# Antibody swaps against a Clostridioides cupin domain-containing protein

The target was a cupin domain-containing protein from unclassified Clostridioides.

Target sequence: MVEQIFKLSVPNNERIVKKVISHEDFSYLQIVLNKGDKLAKYLSNANTYITVVRGTLSICLGKQEIHQYNAGILLKIPINTKIDVKNLHDDVLELIVIKVPVS

Starting antibody Fv, numbered sequentially along each chain: VH: QVQLVQSEAEVKKPGSSVKVSCKASGGIFELYLISWVRQAPGQGLEWMGGILLLFDSINYAQKFQGRVTITADKSTSTAYMELSSLRSEDTAVYYCARPRGGIDGGSEEDKEYWGQGTLVTVSS VL: DIQMTQSPSSLSASVGDRVTITCRASQSIRSDLNWYQQKPGKAPKLLIYAASSLESGVPSRFSGSGSGTDFTLTISSLQPEDFATYYCQQDFGDPYTFGQGTKVEIK

Modelled complex:
Amino acid sequence: MVEQIFKLSVPNNERIVKKVISHEDFSYLQIVLNKGDKLAKYLSNANTYITVVRGTLSICLGKQEIHQYNAGILLKIPINTKIDVKNLHDDVLELIVIKVPVS
Amino acid sequence: QVQLVQSEAEVKKPGSSVKVSCKASGGIFELYLISWVRQAPGQGLEWMGGILLLFDSINYAQKFQGRVTITADKSTSTAYMELSSLRSEDTAVYYCARPRGGIDGGSEEDKEYWGQGTLVTVSS
Amino acid sequence: DIQMTQSPSSLSASVGDRVTITCRASQSIRSDLNWYQQKPGKAPKLLIYAASSLESGVPSRFSGSGSGTDFTLTISSLQPEDFATYYCQQDFGDPYTFGQGTKVEIK
């Protein structure tokens, strides 16, 4: 088959952090956060694309104040941006995170 | 309960390298941001860099760029800081720390944790 | 790099005194300012994060205030266990930087 198949985890009220694809050209992650969960603040080392699959993303980017994004939103975040991600809402937050290194 | 345990004190000669380890227990190590901070005798604190395995994010303070290498091994839940081309002014206590805001952040474990420190003495 | 300047470098105070330590950033850091306590031979201990938020397990006599460039740590009634060196630290920009420290001694 010419295609490669990768499977996402099915959310079941458990936290999920899965590197679905880990490749030198890009990374594809599935992240599921429950109410009150956070990622550690970090400085991006690649162009970062965050898709909100479900729930509401609460995020601080660089010097910005917190912003909230509902499902169906895709964020493009440039390299060297401090990223602070959390779920401040009752509903589960599911994200797809793609990292694309700058060449 | 998160706990960070560092390797023992070392005595090194100028020009050599030192590799300090920081073994984490509790929580999900791949999701930690592990920072390295040093303190020369009688002096203040100096951030050296940090690593977050989840995003392959490694940052170094510019002062140490080229001399410091920060790595981690998820199979042993251990982070490492290696400092090369040692000089006498590199004599310091080296700390690892896990800042607040890990993925466990909604649990009662959302606090900052520090290793006990590792004294590295550089003398001829 | 963002320079953090603490004042005073040292102070002497009696048990029960109100102690105030200031920290100034060379540029705005919003409220991304932490305060640490360090006793001799020990790792630093986080007291205050995000300028004014109290870390779990820290006594309520400690408080922080400020935003932008000017920040203050206050100990409302100094206790014998509070003599230590205090550091501010910004986590707004890389590299994270610390103030030079303020040594609090009991008279």
């Amino acid at each position: 088959m010419v295609e490669q198949i990768f499977k996402l985890s099915v959310p079941n009220n458990e936290r999920i952090v899965k590197k679905v694809i880990s490749h030198e050209d890009f990374s594809y992650l599935q992240i599921v956060l429950n109410k009150g969960d956070k990622l550690a603040k970090y400085l991006s080392n690649a162009n970062t694309y965050i898709t909100v699959v479900r729930g509401t993303l609460s995020i601080c980017l660089g010097k910005q104040e917190i912003h909230q994004y509902n499902a169906g939103i895709l964020l493009k975040i440039p390299i060297n941006t401090k990223i602070d991600v959390k779920n401040l809402h009752d509903d589960v937050l599911e994200l797809i995170v793609i990292k694309v290194p700058v060449s | 309960q998160v706990q960070l345990v560092q390797s023992e004190a070392e005595v090194k000669k100028p020009g050599s390298s030192v590799k300090v380890s920081c073994k984490a227990s509790g929580g999900i190590f791949e999701l930690y941001l592990i920072s390295w901070v040093r303190q020369a005798p009688g002096q203040g604190l100096e951030w050296m860099g940090g690593i977050l395995l989840l995003f392959d994010s490694i940052n170094y303070a510019q002062k140490f760029q080229g001399r410091v290498t920060i790595t981690a091994d998820k199979s042993t839940s251990t982070a490492y800081m290696e400092l090369s081309s040692l000089r006498s002014e590199d004599t310091a206590v080296y700390y690892c720390a896990r800042p607040r805001g890990g993925i466990d952040g909604g649990s009662e474990e959302d606090k900052e944790y520090w290793g006990q420190g590792t004294l590295v003495t550089v003398s001829s | 790099d963002i320079q953090m300047t603490q004042s005073p470098s040292s102070l002497s105070a009696s048990v029960g005194d109100r102690v105030t330590i200031t920290c100034r950033a060379s540029q705005s850091i919003r409220s991304d300012l932490n305060w640490y306590q360090q006793k001799p031979g020990k790792a630093p201990k986080l007291l205050i994060y995000a300028a004014s938020s109290l870390e779990s397990g820290v006594p309520s006599r400690f408080s922080g205030s400020g935003s932008g460039t000017d920040f203050t740590l206050t100990i409302s009634s100094l206790q014998p266990e509070d003599f230590a060196t205090y550091y501010c630290q910004q986590d707004f920009g890389d590299p994270y930087t610390f103030g030079q420290g303020t040594k609090v001694e009991i008279k």

Every structure and outcome here was predicted by computation, and none was measured in an experiment.

## Heavy-chain Leu33Phe and Leu52Met

Heavy-chain Leu33 grazed target Ala40 and Lys41, while Leu52, in CDR-H2, rested on target Tyr42. Predicted affinity increased with phenylalanine and methionine, and this candidate became the running best. Phe33 remained peripheral, but Met52 reached target Ala40 as well as Tyr42. Its flexible side chain may have fitted that surface better, though neither swap was tested alone.

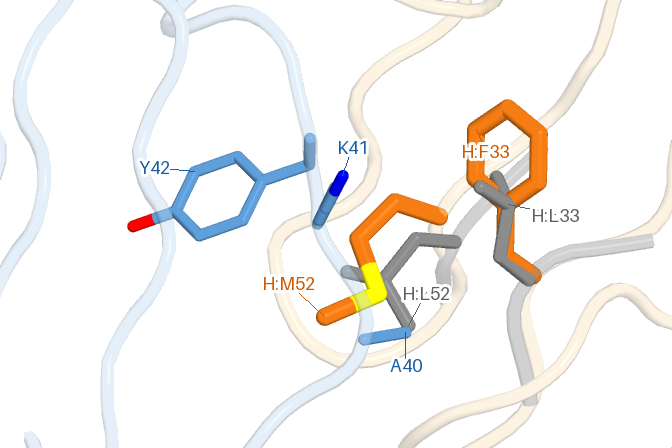
Heavy-chain Leu33Phe and Leu52Met beside target Ala40, Lys41 and Tyr42, with old side chains gray, new ones orange and target residues blue. Each close-up shows one of several predicted models, with close polar atoms joined by dashes; the description keeps to bonds found in a majority of the models.

## Heavy-chain Met52Leu and Gly101Pro

Heavy-chain Met52 covered target Ala40 and Tyr42, and Gly101, in CDR-H3, brushed target Lys38 and Ala40. Predicted affinity was far lower, and no reliable pose emerged. Since the starting design accommodated leucine, the likelier cause was proline restricting the loop's backbone.

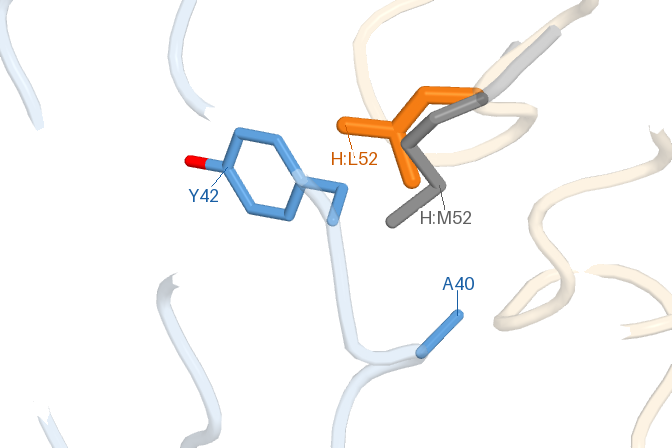
Heavy-chain Met52Leu beside target Ala40 and Tyr42.

## Heavy-chain Leu31Phe and Gly102Asn

Heavy-chain Leu31, in CDR-H1, lay against target Val17, while Gly102 skimmed target Lys38, Leu39 and Ala40. The swaps were predicted to impair binding. Phe31 added packing with target Leu33, Lys38 and Leu39, and Asn102 hydrogen-bonded to target Lys41 and Asp84. However, the pose shifted and CDR-H2 lost hydrogen bonds to target Leu43, Asn45 and Lys99, perhaps the price of accommodating larger residues.

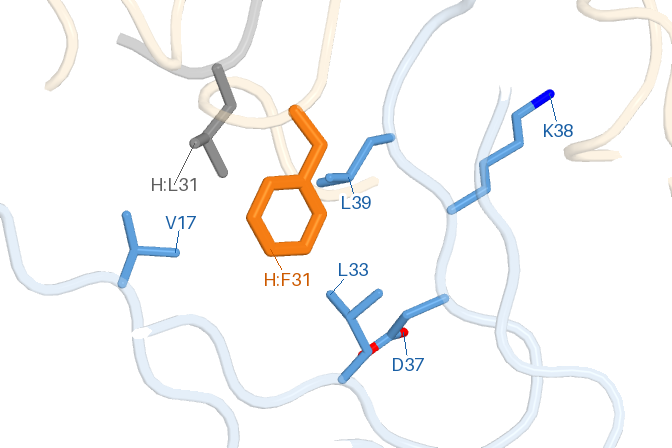
Heavy-chain Leu31Phe among target Val17, Leu33, Lys38 and Leu39.

## Heavy-chain Leu31Phe and light-chain Asp32Gln

Heavy-chain Leu31 touched target Val17, and light-chain Asp32 formed a salt bridge with target Lys41. This pair was expected to reduce affinity sharply. The antibody could not be placed with confidence; removing the charge may have compounded a poor fit of phenylalanine.

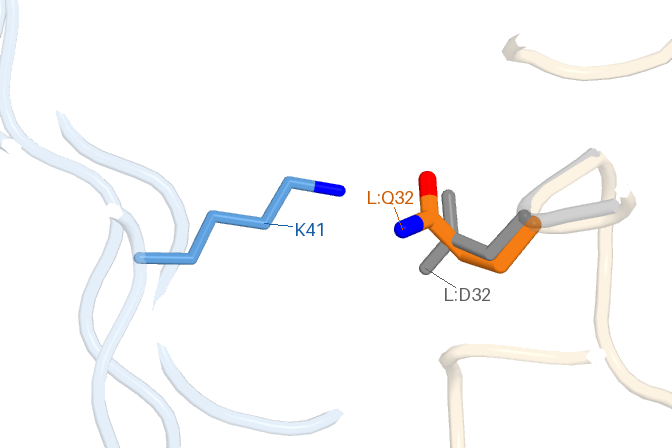
Light-chain Asp32Gln near target Lys41, overlaid on the earlier pose.

## Heavy-chain Leu54Gly and Ile103Phe

Heavy-chain Leu54 contacted target Val17 and Leu29, while Ile103 sat against target Val17, Leu33 and Lys38. Predicted affinity decreased steeply, leaving no dependable pose. Glycine could have removed hydrophobic packing, or phenylalanine could have crowded the space isoleucine filled.

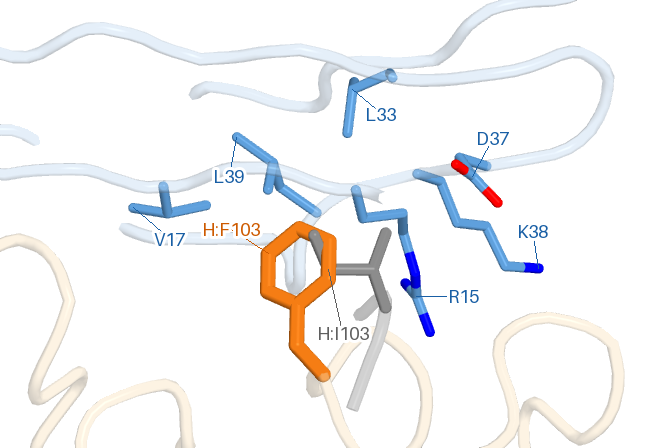
Heavy-chain Ile103Phe among target Val17, Leu33 and Lys38.

## Heavy-chain Phe55Trp and Asp56Gln

Heavy-chain Phe55 nestled among target Leu29, Tyr42, Val97 and Lys99, and the Asp56 backbone hydrogen-bonded to target Asn45. The swaps were predicted to be strongly deleterious. With no trustworthy pose the cause was uncertain, but tryptophan may have been too large for this mostly hydrophobic pocket.

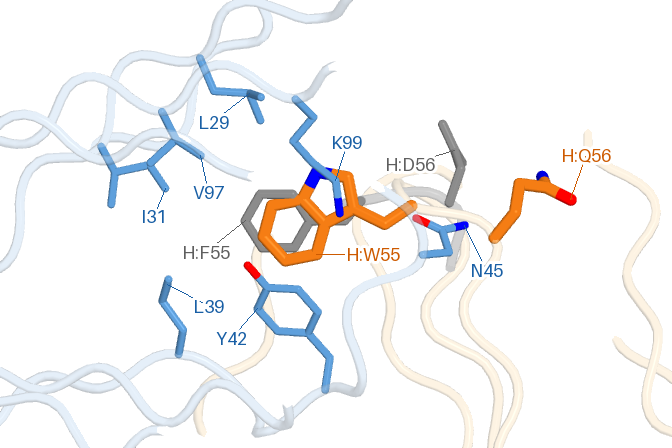
Heavy-chain Phe55Trp and Asp56Gln with target Leu29, Tyr42, Asn45, Val97 and Lys99.

## Heavy-chain Ile103Leu and light-chain Asp32Gly

Heavy-chain Ile103 supplemented its packing with a backbone hydrogen bond to target Lys38, while light-chain Asp32 paired with target Lys41. Predicted affinity was much lower, and the complex had no convincing arrangement. As with Asp32Gln, losing the salt bridge was a plausible cause, although leucine's different branching could also have mattered.

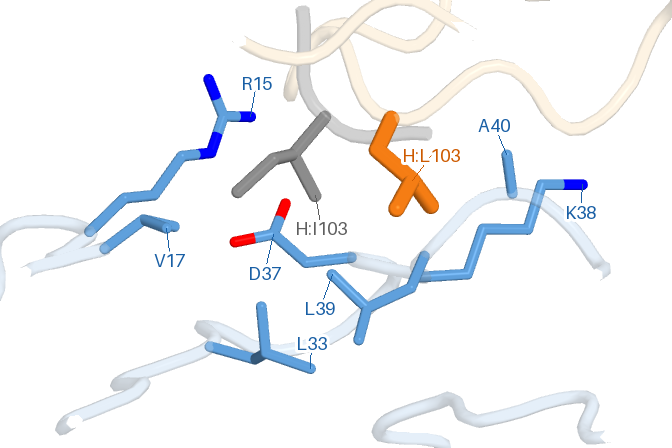
Heavy-chain Ile103Leu near target Val17, Leu33 and Lys38, overlaid on the earlier pose.

## Heavy-chain Gly101Arg and light-chain Asp94Phe

Heavy-chain Gly101 made only glancing contact with target Lys38 and Ala40, as did light-chain Asp94, in CDR-L3, with target Leu43 and Lys82. The swaps were predicted to improve binding, and both entered the running best. Phe94 lay against target Lys41, Tyr42 and Leu43, while Arg101 approached the similarly charged target Arg15. Heavy-chain Ile103 also traded target Leu33 for Gly36 and Lys86. Added packing may have outweighed the repulsion, but the swaps' shares were unresolved.

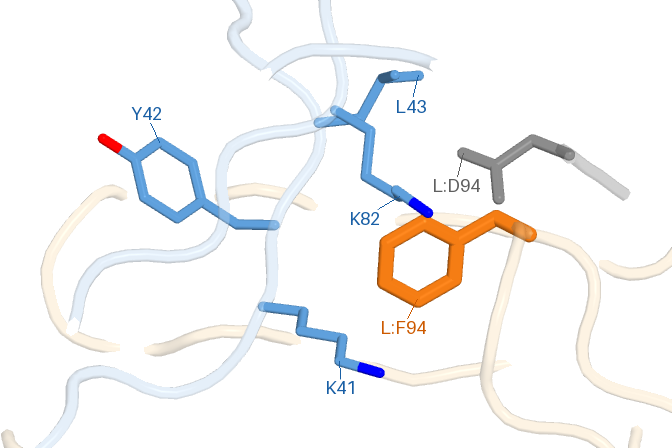
Light-chain Asp94Phe beside target Lys41, Tyr42, Leu43 and Lys82.

## Heavy-chain Asn59Ile and light-chain Tyr96Asp

Heavy-chain Asn59 scarcely reached target Leu43, and light-chain Tyr96 only grazed target Lys41. The pair was predicted to be neutral and was not kept. Ile59 stayed marginal and Asp96 made no consistent contact, suggesting that neither position carried much of the interface.

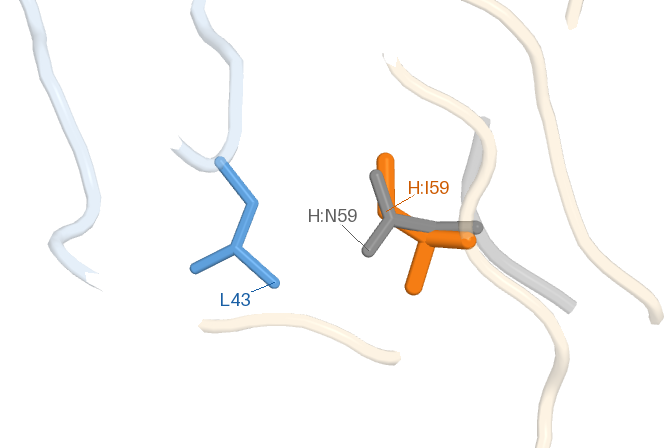
Heavy-chain Asn59Ile beside target Leu43.

## Heavy-chain Arg101Tyr and light-chain Phe94Leu

Heavy-chain Arg101 sat near target Arg15, while light-chain Phe94 spanned target Lys41, Tyr42 and Leu43. Predicted affinity decreased. Tyr101 leaned on target Arg15, and Leu94 retained only target Tyr42. Removing the like-charge pairing apparently did not offset the loss of the arginine, the phenyl ring or both.

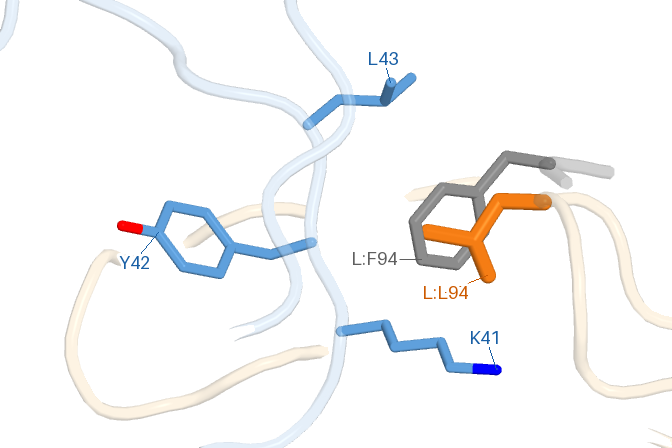
Light-chain Phe94Leu beside target Lys41, Tyr42 and Leu43.

## Heavy-chain Arg101Gly and light-chain Phe94Tyr

This candidate again replaced heavy-chain Arg101, near target Arg15, and light-chain Phe94, on target Lys41 through Leu43. Its predicted affinity was lower than that of the running best. Gly101 made a backbone hydrogen bond with target Ala40, and Tyr94 kept only target Leu43. The added hydroxyl may have displaced the ring, though both candidates lacking Arg101 here fared worse, hinting that it contributed.

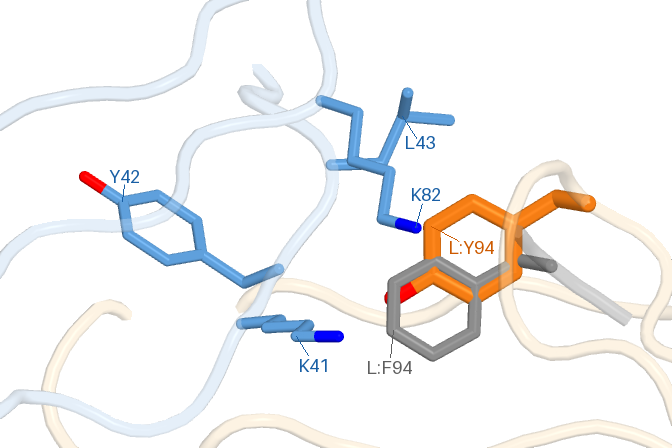
Light-chain Phe94Tyr beside target Lys41, Tyr42, Leu43 and Lys82.

## Heavy-chain Met52Phe and Ser57Trp

Heavy-chain Met52 and Ser57 both touched target Tyr42, and the serine hydrogen-bonded to the target Leu43 backbone. The swaps were expected to reduce affinity greatly. Both rings reached target Tyr42, but the pose moved, and heavy-chain Phe55 lost contacts with target Asn45 and Val97. The extra bulk probably pushed CDR-H2 out of position.

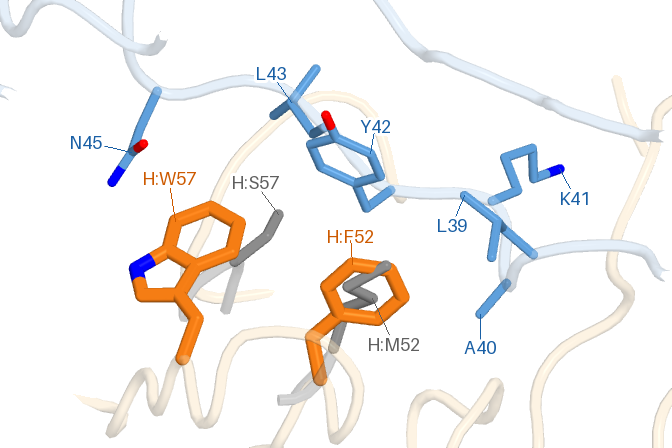
Heavy-chain Met52Phe and Ser57Trp around target Ala40, Tyr42, Leu43 and Asn45.

## Heavy-chain Met52Asp and light-chain Phe92Tyr

Heavy-chain Met52 rested on target Ala40 and Tyr42, and the light-chain Phe92 backbone hydrogen-bonded to target Lys82. A large decrease in predicted affinity followed, with no credible pose. Placing a carboxylate against a largely nonpolar patch seemed the likelier problem, though tyrosine could not be cleared.

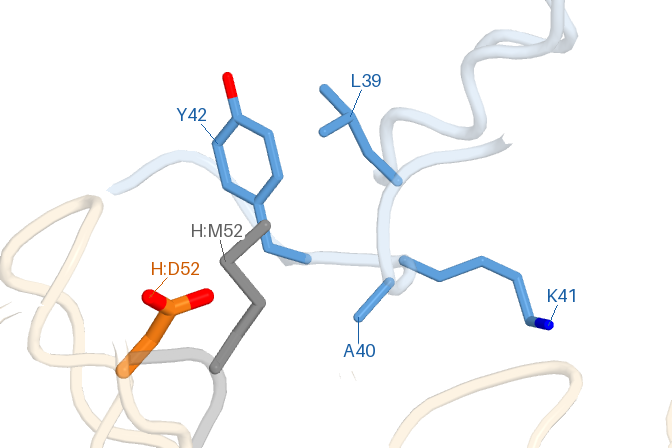
Heavy-chain Met52Asp beside target Leu39, Ala40, Lys41 and Tyr42.

## Heavy-chain Phe55Trp and Ser57Leu

Heavy-chain Phe55 filled the pocket around target Leu29 and Val97, while Ser57 bonded to the target Leu43 backbone. These swaps were predicted to impair binding severely, and the pose was unresolved. Tryptophan had now fared badly with two different partners, supporting a size limit, although leucine also removed serine's hydroxyl.

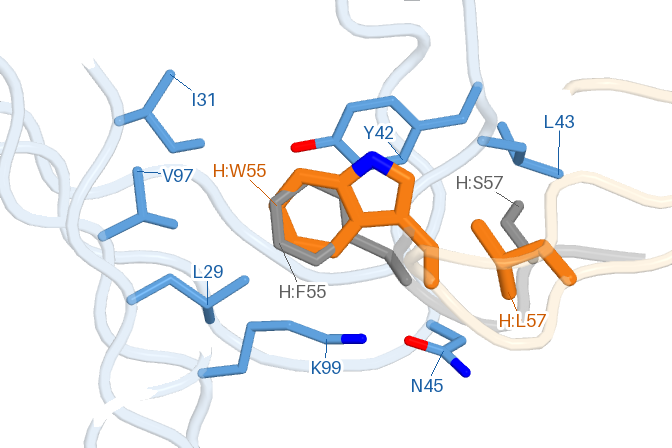
Heavy-chain Phe55Trp and Ser57Leu with target Leu29, Tyr42, Leu43 and Val97.

## Heavy-chain Leu31Asp and Asp104Arg

Heavy-chain Leu31 lay against target Arg15 and Val17, whereas Asp104 had no stable target contact. Predicted affinity was higher, making this candidate the running best. Asp31 kept both contacts and added a salt bridge to target Arg15, which heavy-chain Arg101 now also leaned on. Arg104 sat near the positive target Lys35, and heavy-chain Glu30 lost its bridge to target Lys19. The new charge pair was the most plausible benefit, but it was not isolated.

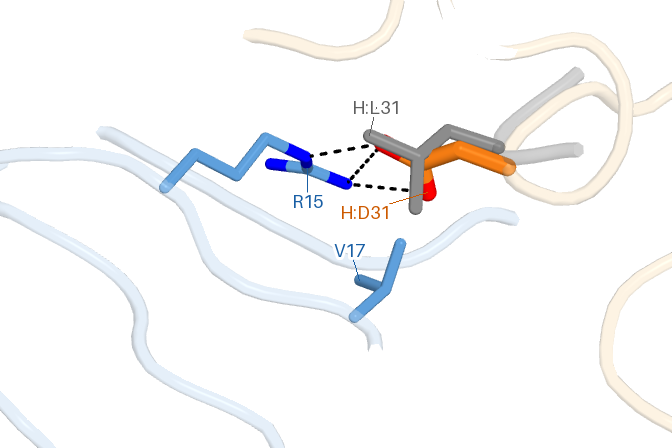
Heavy-chain Leu31Asp beside target Arg15 and Val17.

## Light-chain Arg30His and Phe94Leu

Light-chain Arg30 formed a salt bridge with target Glu65 and bonded to the backbone of target Lys63 and Gln64; Phe94 now touched target Lys41 and Tyr42. Predicted affinity was essentially unchanged, so the running best stood. His30 hydrogen-bonded to target Glu65 and Leu94 held target Tyr42, which may have been enough.

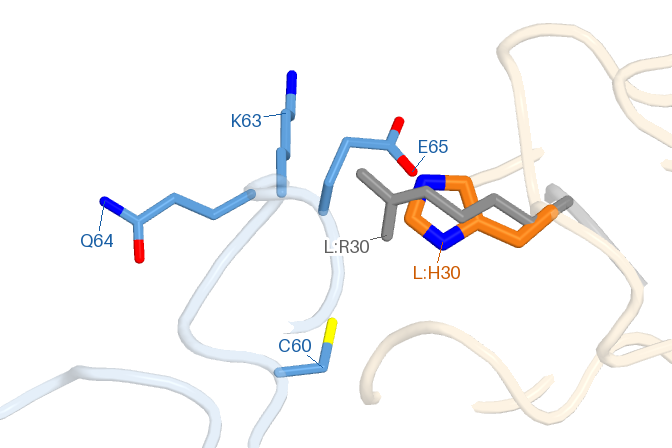
Light-chain Arg30His beside target Cys60, Lys63, Gln64 and Glu65.

## The resulting design and what the predictions favored

The overall best was the Leu31Asp and Asp104Arg candidate, which also carried heavy-chain Leu33Phe, Leu52Met and Gly101Arg and light-chain Asp94Phe. Its modelled interface was confident, and its predicted affinity was far higher than the starting design's.

Final sequence: VH: QVQLVQSEAEVKKPGSSVKVSCKASGGIFEDYFISWVRQAPGQGLEWMGGIMLLFDSINYAQKFQGRVTITADKSTSTAYMELSSLRSEDTAVYYCARPRRGIRGGSEEDKEYWGQGTLVTVSS VL: DIQMTQSPSSLSASVGDRVTITCRASQSIRSDLNWYQQKPGKAPKLLIYAASSLESGVPSRFSGSGSGTDFTLTISSLQPEDFATYYCQQDFGFPYTFGQGTKVEIK

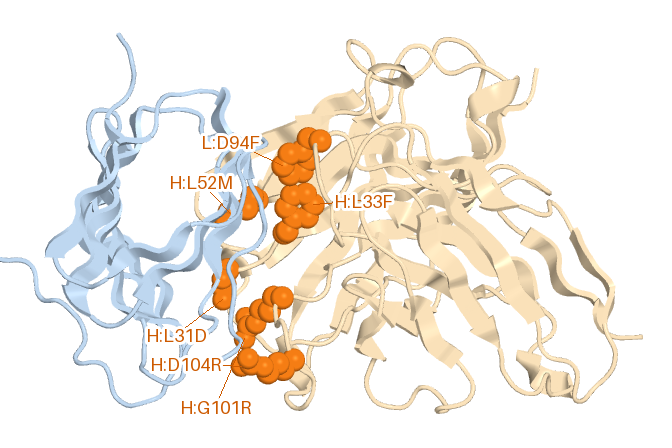
The final complex, with the target pale blue, the antibody pale orange and side chains that differ from the start as orange spheres.

Because swaps came in pairs, preferences at single positions remained inferences. On the heavy chain, the predictions favored a closely fitted CDR-H2: methionine at 52 over target Ala40 and Tyr42, leucine at 54 against target Val17 and Leu29, phenylalanine at 55 in the pocket, and a small hydrogen-bonding serine at 57. They also favored isoleucine at 103, and aspartate at 31 with arginine at 101 around target Arg15.

On the light chain, they favored retaining acidic Asp32 and Asp91 beside target Lys41, with a hydrophobic residue at 94 against target Tyr42. Light-chain positions 30 and 96 and heavy-chain position 59 appeared tolerant. The changes to avoid were neutralizing light-chain Asp32 and, on the heavy chain, adding aromatic bulk at 31, 52, 55, 57 or 103, or placing aspartate at 52, glycine at 54 or proline at 101.